# Tuning a minibinder against a Weissella phage regulator

The target is a RinA-family phage transcriptional regulator from Weissella, or possibly one domain of it.

Target sequence: MADKLDHILSDYFTGKLEANIKLRKLELSHHTNHDDNVGGGRMQNNIVRNTETTMLKVESDRLIQDWLYASQVIELMFALELDNVQRIIKARYGQRRTWIDISMSEHVDVRTVIRWRDDFKNKLKRPLKNVL

Starting binder: HFSEALAELRAFIAEILRILREFREREREPPPDPPEAEETRARLRAIAFAAFDEYQERRNRNQ

Predicted starting complex, target first:
Amino acid sequence: MADKLDHILSDYFTGKLEANIKLRKLELSHHTNHDDNVGGGRMQNNIVRNTETTMLKVESDRLIQDWLYASQVIELMFALELDNVQRIIKARYGQRRTWIDISMSEHVDVRTVIRWRDDFKNKLKRPLKNVL
Amino acid sequence: HFSEALAELRAFIAEILRILREFREREREPPPDPPEAEETRARLRAIAFAAFDEYQERRNRNQ
């Protein structure tokens, strides 16, 4: 069974994590504009303040912060791996290939490929424990 | 407050990624000594973990 770390890795390598961040930013922008329209009072010539308010909401939004942090952790820890590990991680999480397919194309025993993935996941557990 | 901590981490990570790009170019052209290459990666990994721990500590205090 895939754990929470497998889910966020899949989201990262498929681009879904980046899409979630963008969609959340749009959601916060819509909520800000809705509040201004409902809040009453004179709101003319407040475009600059609405932009600043949206920027502050995005900068303080805990979900966006956690997603950006997770993305940065994965990017760096992935970049620190050797090329062979990077290939199998991309193949598994970005291309959703089976371990047997990856093992055959890399000419490496399937248990070794899974060990490489497990070693990578283990390095992510501590920095991501509060985000998962 | 969280925004500042995250921005500092992002800048620090960007610097590490720049160093890694330079290191990878050397690894590709001439094959590097595997112990030296692994030592450099291990050092960068340790530095990264320290930065992650500091960020997470600051995040948890501000909840």
């Amino acid at each position: 069974m895939a754990d929470k770390l497998d889910h966020i890795l899949s989201d990262y390598f498929t681009g879904k994590l980046e899409a979630n961040i963008k969609l959340r930013k749009l959601e916060l922008s819509h909520h800000t504009n809705h509040d201004d329209n409902v809040g009453g009072g004179r709101m003319q010539n407040n475009i600059v303040r609405n932009t600043e308010t949206t920027m502050l909401k995005v900068e303080s939004d805990r979900l966006i912060q956690d997603w950006l942090y997770a993305s940065q952790v994965i990017e760096l820890m992935f970049a620190l791996e050797l090329d062979n590990v990077q290939r199998i991680i991309k193949a598994r999480y970005g291309q959703r290939r089976t371990w047997i397919d990856i093992s055959m194309s890399e000419h490496v025993d399937v248990r070794t490929v899974i060990r490489w993935r497990d070693d990578f996941k283990n390095k992510l557990k501590r920095p991501l424990k509060n985000v998962l | 407050h969280f925004s500042e901590a995250l921005a500092e981490l992002r800048a620090f990570i960007a610097e590490i990624l720049r160093i890694l790009r330079e290191f990878r170019e050397r690894e590709r052209e001439p094959p590097p000594d595997p112990p030296e290459a692994e030592e450099t990666r291990a050092r960068l990994r340790a530095i990264a973990f320290a930065a992650f721990d500091e960020y997470q500590e600051r995040r948890n205090r501000n909840q």

Every structure and binding effect described here was computed, and none was measured.

## Mutant 1: R24K

R24K replaced an arginine in the binder's first helix. Its original contacts were unknown because the starting design could not be placed reliably on the target.

The predicted effect was positive, and this mutant became the incumbent. The complex now had a well-defined arrangement, with K24 hydrogen-bonding to the backbone of target A79. Both residues are positively charged, so lysine's shorter reach may have suited the site better.

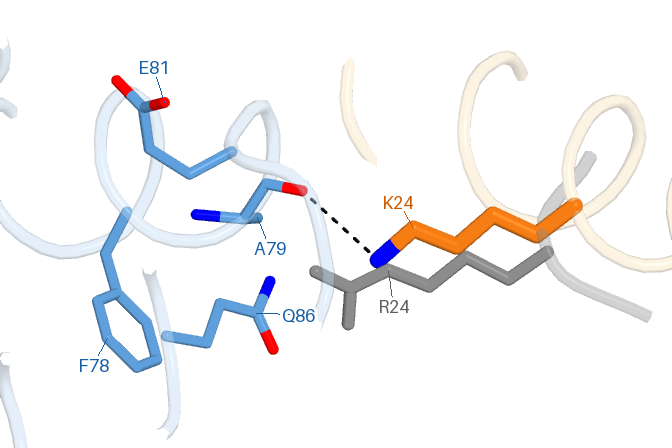
R24K near target F78, A79, E81 and Q86, with the old side chain gray, the new one orange and target residues blue. These views use one predicted model apiece and draw its polar contacts as dashes; a bond that most other predictions lack is treated as absent in the text.

## Mutant 2: L20Y/L44Y

Two binder leucines became tyrosines. L20, in the first helix, had rested against target A79 and L80, while L44, in the second, also touched L80.

The modelled interaction got weaker, and both replacements were dropped. The binder's position became uncertain. Larger, polar-tipped rings may have crowded this hydrophobic patch, though either replacement could have been responsible.

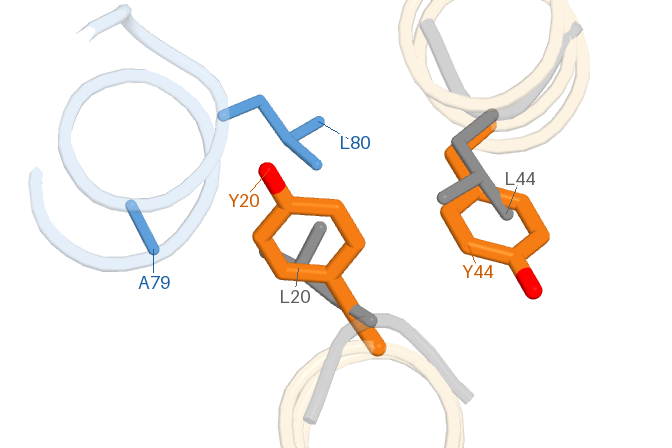
L20Y/L44Y beside target A79 and L80.

## Mutant 3: L6Q

Glutamine replaced L6, which had nestled among target Q65, L68 and Y69 near the start of the binder's first helix.

This was a poorer predicted binder, so leucine stayed. No dependable binding arrangement emerged. A polar amide probably made a poor substitute for leucine against the target's leucine and tyrosine.

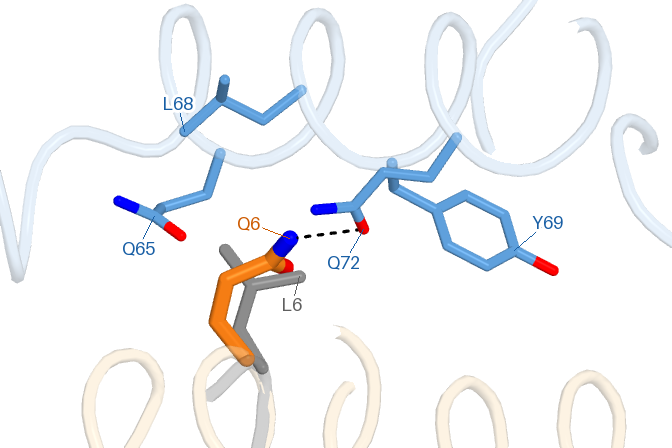
L6Q with target Q65, L68, Y69 and Q72.

## Mutant 4: D53P

D53P put proline in the binder's second helix, where aspartate had formed a salt bridge with target R126.

Predicted binding weakened sharply, and the mutant was discarded. The model could no longer settle on a placement. Proline removes the charge and lacks the backbone NH needed for helical hydrogen bonding, so the damage may have extended beyond the salt bridge.

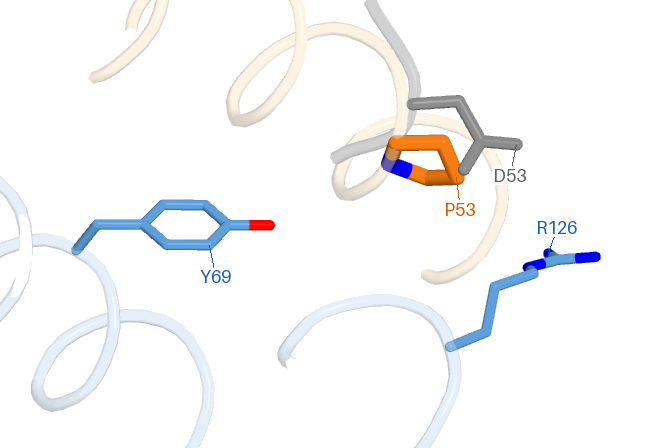
D53P laid onto the earlier design's pose, with target Y69 and R126.

## Mutant 5: R59G

Glycine replaced R59, late in the second helix. The arginine had made a salt bridge with target D66 while sitting close to the like-charged target R62.

By the model, this mutant was less likely to bind, and R59 was retained. The docking became unreliable. The attraction to D66 may have outweighed the repulsion from R62, and glycine could also have loosened the helix.

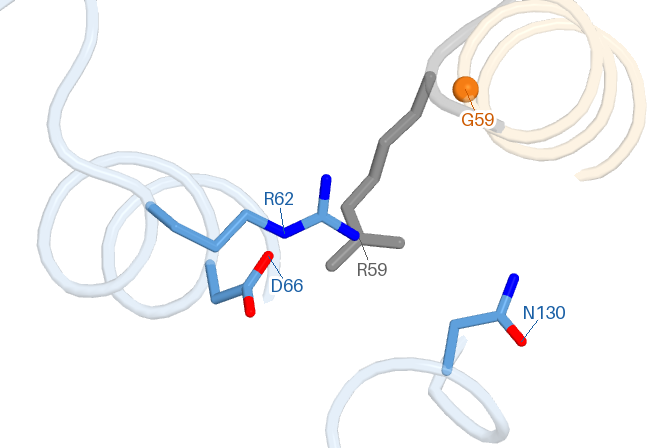
R59G near target R62, D66 and N130.

## Mutant 6: F49P

F49P exchanged a ring in the middle of the second helix for proline. The phenylalanine had lain against target M77, K123, R126 and P127.

The predicted effect was strongly negative, leaving the incumbent in place. With no trustworthy complex to inspect, the likeliest explanation was the loss of a broad aromatic contact together with a distorted helix.

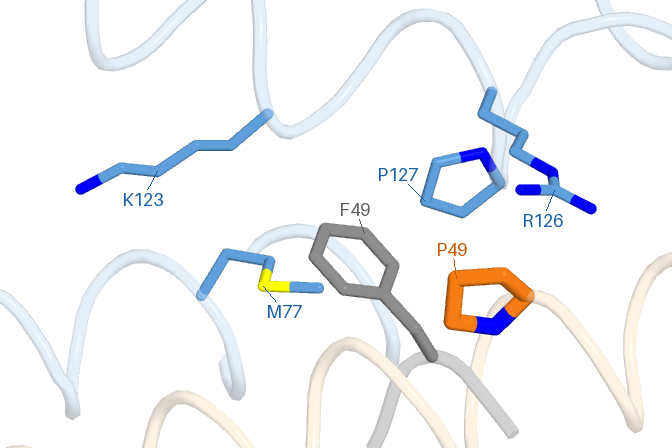
F49P among target M77, K123, R126 and P127.

## Mutant 7: F49Y/Q56M

Both replacements fell in the second helix. F49 had contacted target M77, K123, R126 and P127, while Q56 had touched target Y69 and hydrogen-bonded to the backbone of P127.

The pair was predicted to strengthen binding and was carried forward. Y49 stayed against M77 and P127, lost the R126 contact and made a hydrogen bond to the backbone of K123. M56 kept the Y69 contact without the hydrogen bond, and binder S3 now reached target E59. Tyrosine's hydroxyl and methionine's affinity for aromatic rings were both plausible contributors, but neither replacement was tested alone.

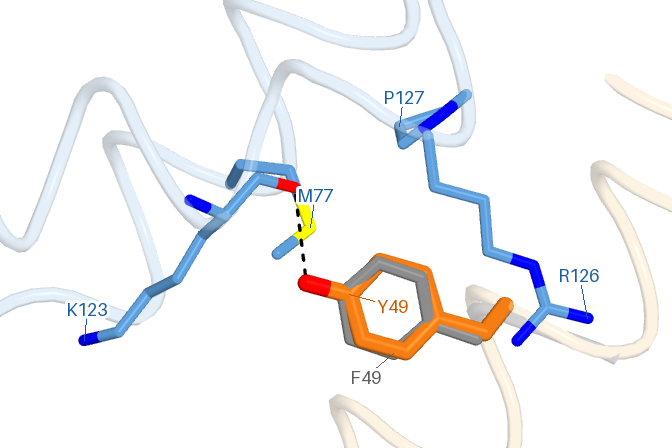
F49Y with target M77, K123, R126 and P127.

## Mutant 8: L17F/F52I

Binder L17, which had touched target E75 and L76 from the first helix, became phenylalanine. Across in the second helix, isoleucine replaced F52, which had covered target V73, L76, M77 and P127.

The result was a much poorer predicted binder with no clear placement, and it was set aside. Both sites stayed hydrophobic, which pointed to shape: F17 may have been too bulky, I52 too small, or both.

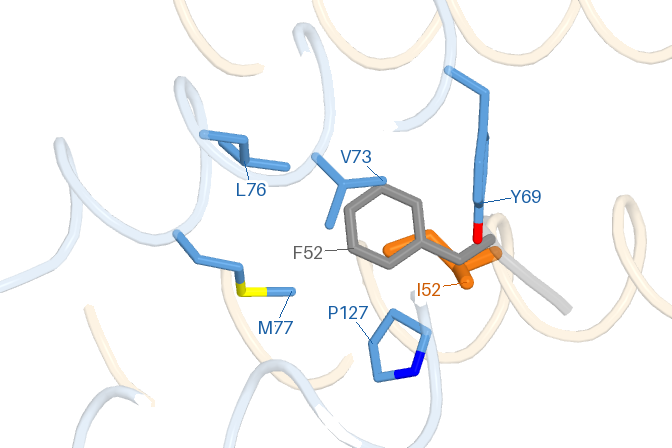
F52I with target Y69, V73, L76, M77 and P127.

## Mutant 9: R10I

R10I swapped a long, charged side chain in the first helix for a compact hydrophobic one. The arginine had leaned against target Q72.

The modelled interaction got stronger, making this the new incumbent. I10 still touched Q72, and binder K24 regained its hydrogen bond to the backbone of target A79, which had lapsed in the previous incumbent. Arginine had formed no salt bridge here, so isoleucine may have supplied the contact without the cost of partly burying a charge.

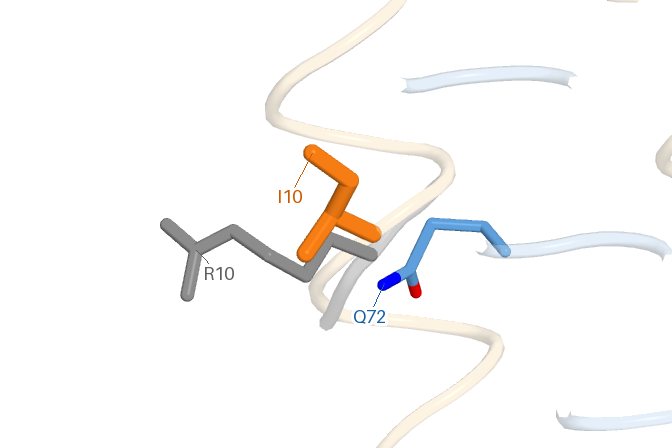
R10I beside target Q72.

## Mutant 10: L6N

Asparagine took the place of L6, the first-helix residue seated against target Q65, L68 and Y69.

The predicted effect was negative, and the replacement was not kept. N6 only grazed L68 and Q72. Binder I10 lost touch with target Q72, although binder F52 gained a contact with Y69. Together with L6Q, this suggested that the site favored a hydrophobic side chain over an amide.

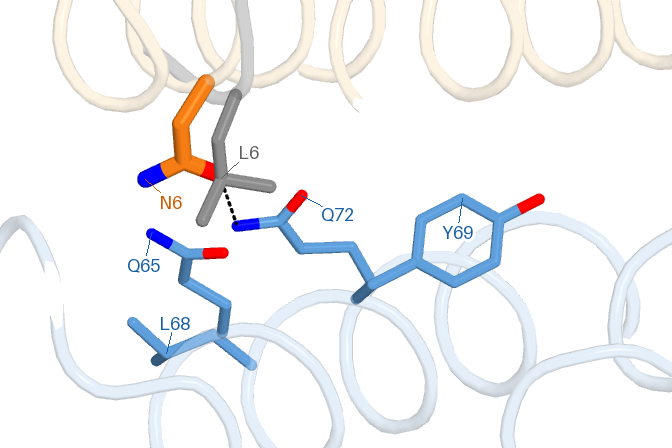
L6N with target Q65, L68, Y69 and Q72.

## Mutant 11: E29N

E29N removed a negative charge from the loop between the binder's helices, at a position with no consistent contact with the target.

This mutant was far more likely to bind, by the model, and took over as incumbent. N29 made no lasting target contact either, though binder R41 now lay against target L80. The contacts did not explain so large a gain. A change in the loop's preferred shape was one possibility.

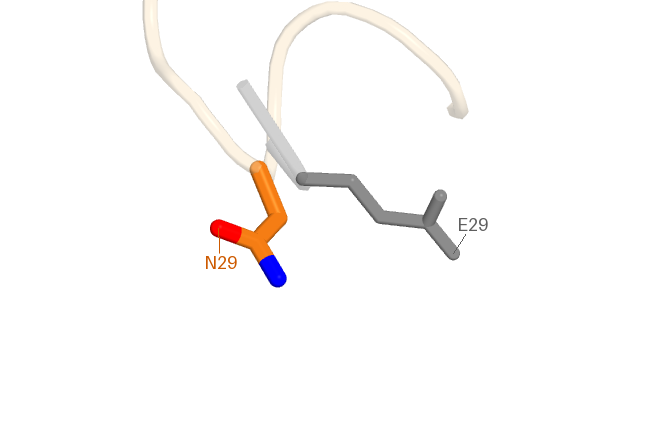
E29N, with no target residue close enough to be drawn.

## Mutant 12: R45I

Isoleucine replaced R45 in the second helix. The arginine had stretched along target M77 and K123, despite sharing that lysine's positive charge.

The replacement was predicted to weaken binding and was rejected. I45 touched target L80 instead. Binder R41 stopped nestling against L80 and L82, forming a salt bridge with target E81 and coming near the like-charged K123. Binder K24 also lost its bond to target A79. These disturbances apparently cost more than relieving the repulsion at position 45 saved.

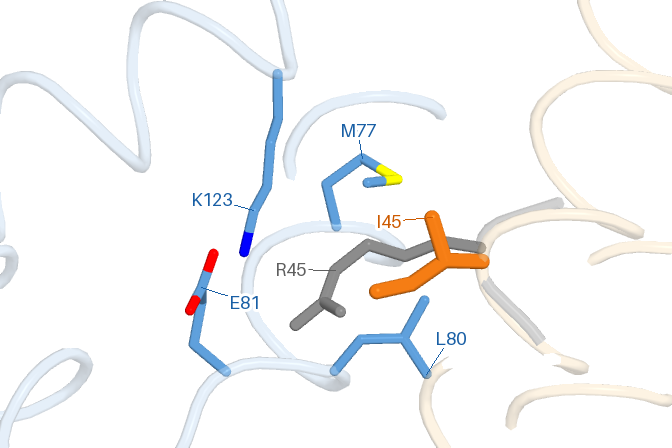
R45I near target M77, L80, E81 and K123.

## Mutant 13: I13Q

I13Q placed an amide midway along the first helix, where isoleucine had sat against target Q72 and L76.

The modelled interaction got much weaker, so I13 remained. Q13 kept both neighbors and even hydrogen-bonded to the backbone of Q72, but contacts vanished between binder L6 and target Y69, and between binder R41 and target L80. The new bond probably could not pay for burying a polar group beside L76.

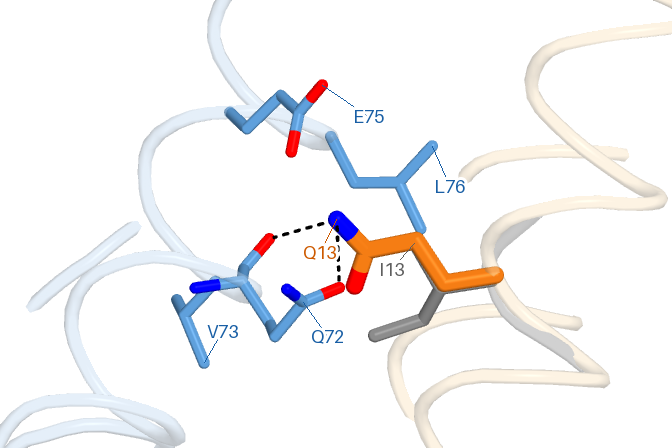
I13Q with target Q72, V73, E75 and L76.

## Mutant 14: I13V

I13V trimmed one carbon from the same binder residue, the isoleucine touching target Q72 and L76.

The predicted effect was roughly neutral, and the incumbent stood. V13 preserved both contacts. Binder F52 picked up target Y69, while binder R41 lost its hydrogen bond to the backbone of target L80. Hydrophobic character seemed to matter more here than exact size.

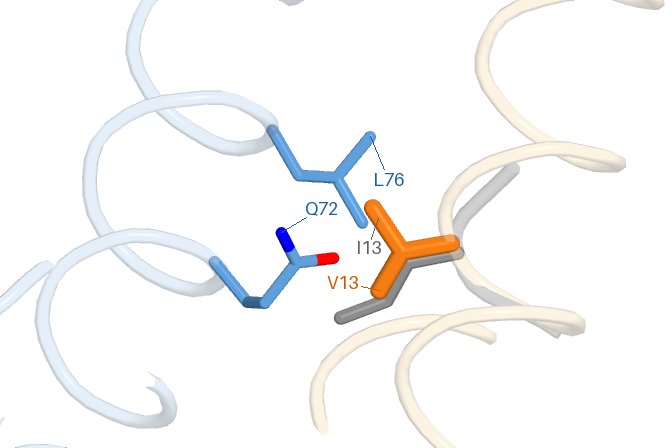
I13V beside target Q72 and L76.

## Mutant 15: L6M/R45I

This mutant combined methionine at binder position 6, where leucine had met target Q65, L68 and Y69, with isoleucine at position 45, where arginine had met M77 and K123.

It was a far poorer predicted binder, and neither replacement survived. M6 retained leucine's partners, I45 touched M77 and L80, and binder R41 and K24 shifted as they had with R45I alone. The larger loss suggested that methionine added a penalty, perhaps through its flexibility, though the contacts showed no clear cause.

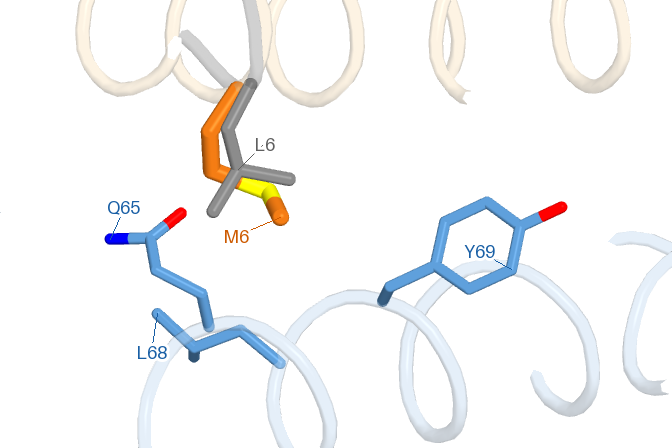
L6M with target Q65, L68 and Y69.

## Mutant 16: L9I/I10S

Two adjacent first-helix residues changed. L9 had rested on target Y69, and I10 on target Q72.

The pair was predicted to weaken binding greatly and was abandoned. I9 no longer held a contact with the target, while S10 hydrogen-bonded to Q72. Isoleucine's branching may have cost the reach to Y69, and serine offered little nonpolar surface, but their separate effects could not be distinguished.

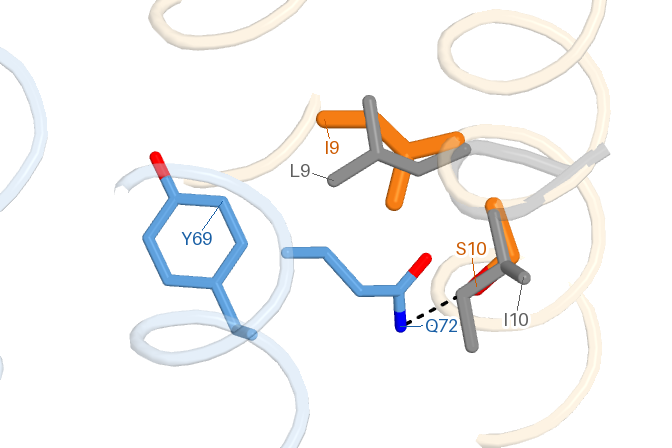
L9I/I10S beside target Y69 and Q72.

## What the target wants

The best design was mutant 11, carrying R10I/R24K/E29N/F49Y/Q56M. It was a far better predicted binder than the start, with a confidently modelled interface.

Final binder: HFSEALAELIAFIAEILRILREFKERERNPPPDPPEAEETRARLRAIAYAAFDEYMERRNRNQ

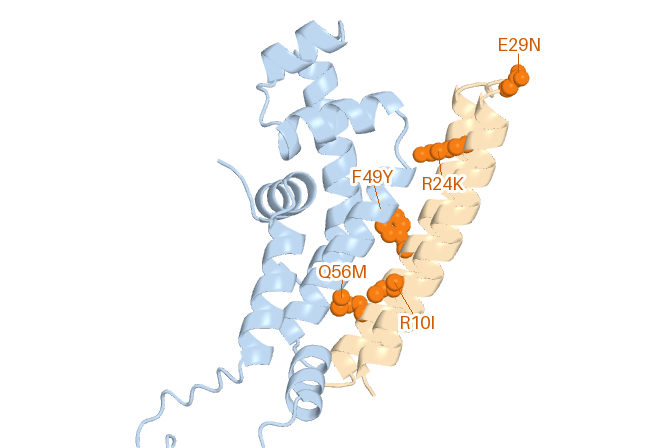
The final complex, with the target pale blue, the binder pale orange and side chains that differ from the start as orange spheres.

The predictions favor a hydrophobic face along the binder's first helix: leucine at 6 and 9 against target Y69, isoleucine at 10 against Q72, and isoleucine or valine at 13 against Q72 and L76. Binder I16, L17, L20 and L44 extend that surface over target L76 to L80. On the second helix, they favor aromatic Y49 and F52 over target M77 and P127, with M56 against Y69. Several of these preferences rest on paired replacements, and I16 was never varied.

Around that core, the model favors binder K24 and R41 bonding to the backbone of target A79 and L80, the long R45 alongside target K123, and salt bridges from binder D53 to target R126 and from R59 to D66. It also prefers asparagine to glutamate at loop position 29, away from the interface.

The predictions argue against proline or glycine at the contacting helix positions tested, amides at 6 or 13, and tyrosines at both 20 and 44. They also caution against trading hydrophobic contact for a hydrogen bond in the middle of this interface.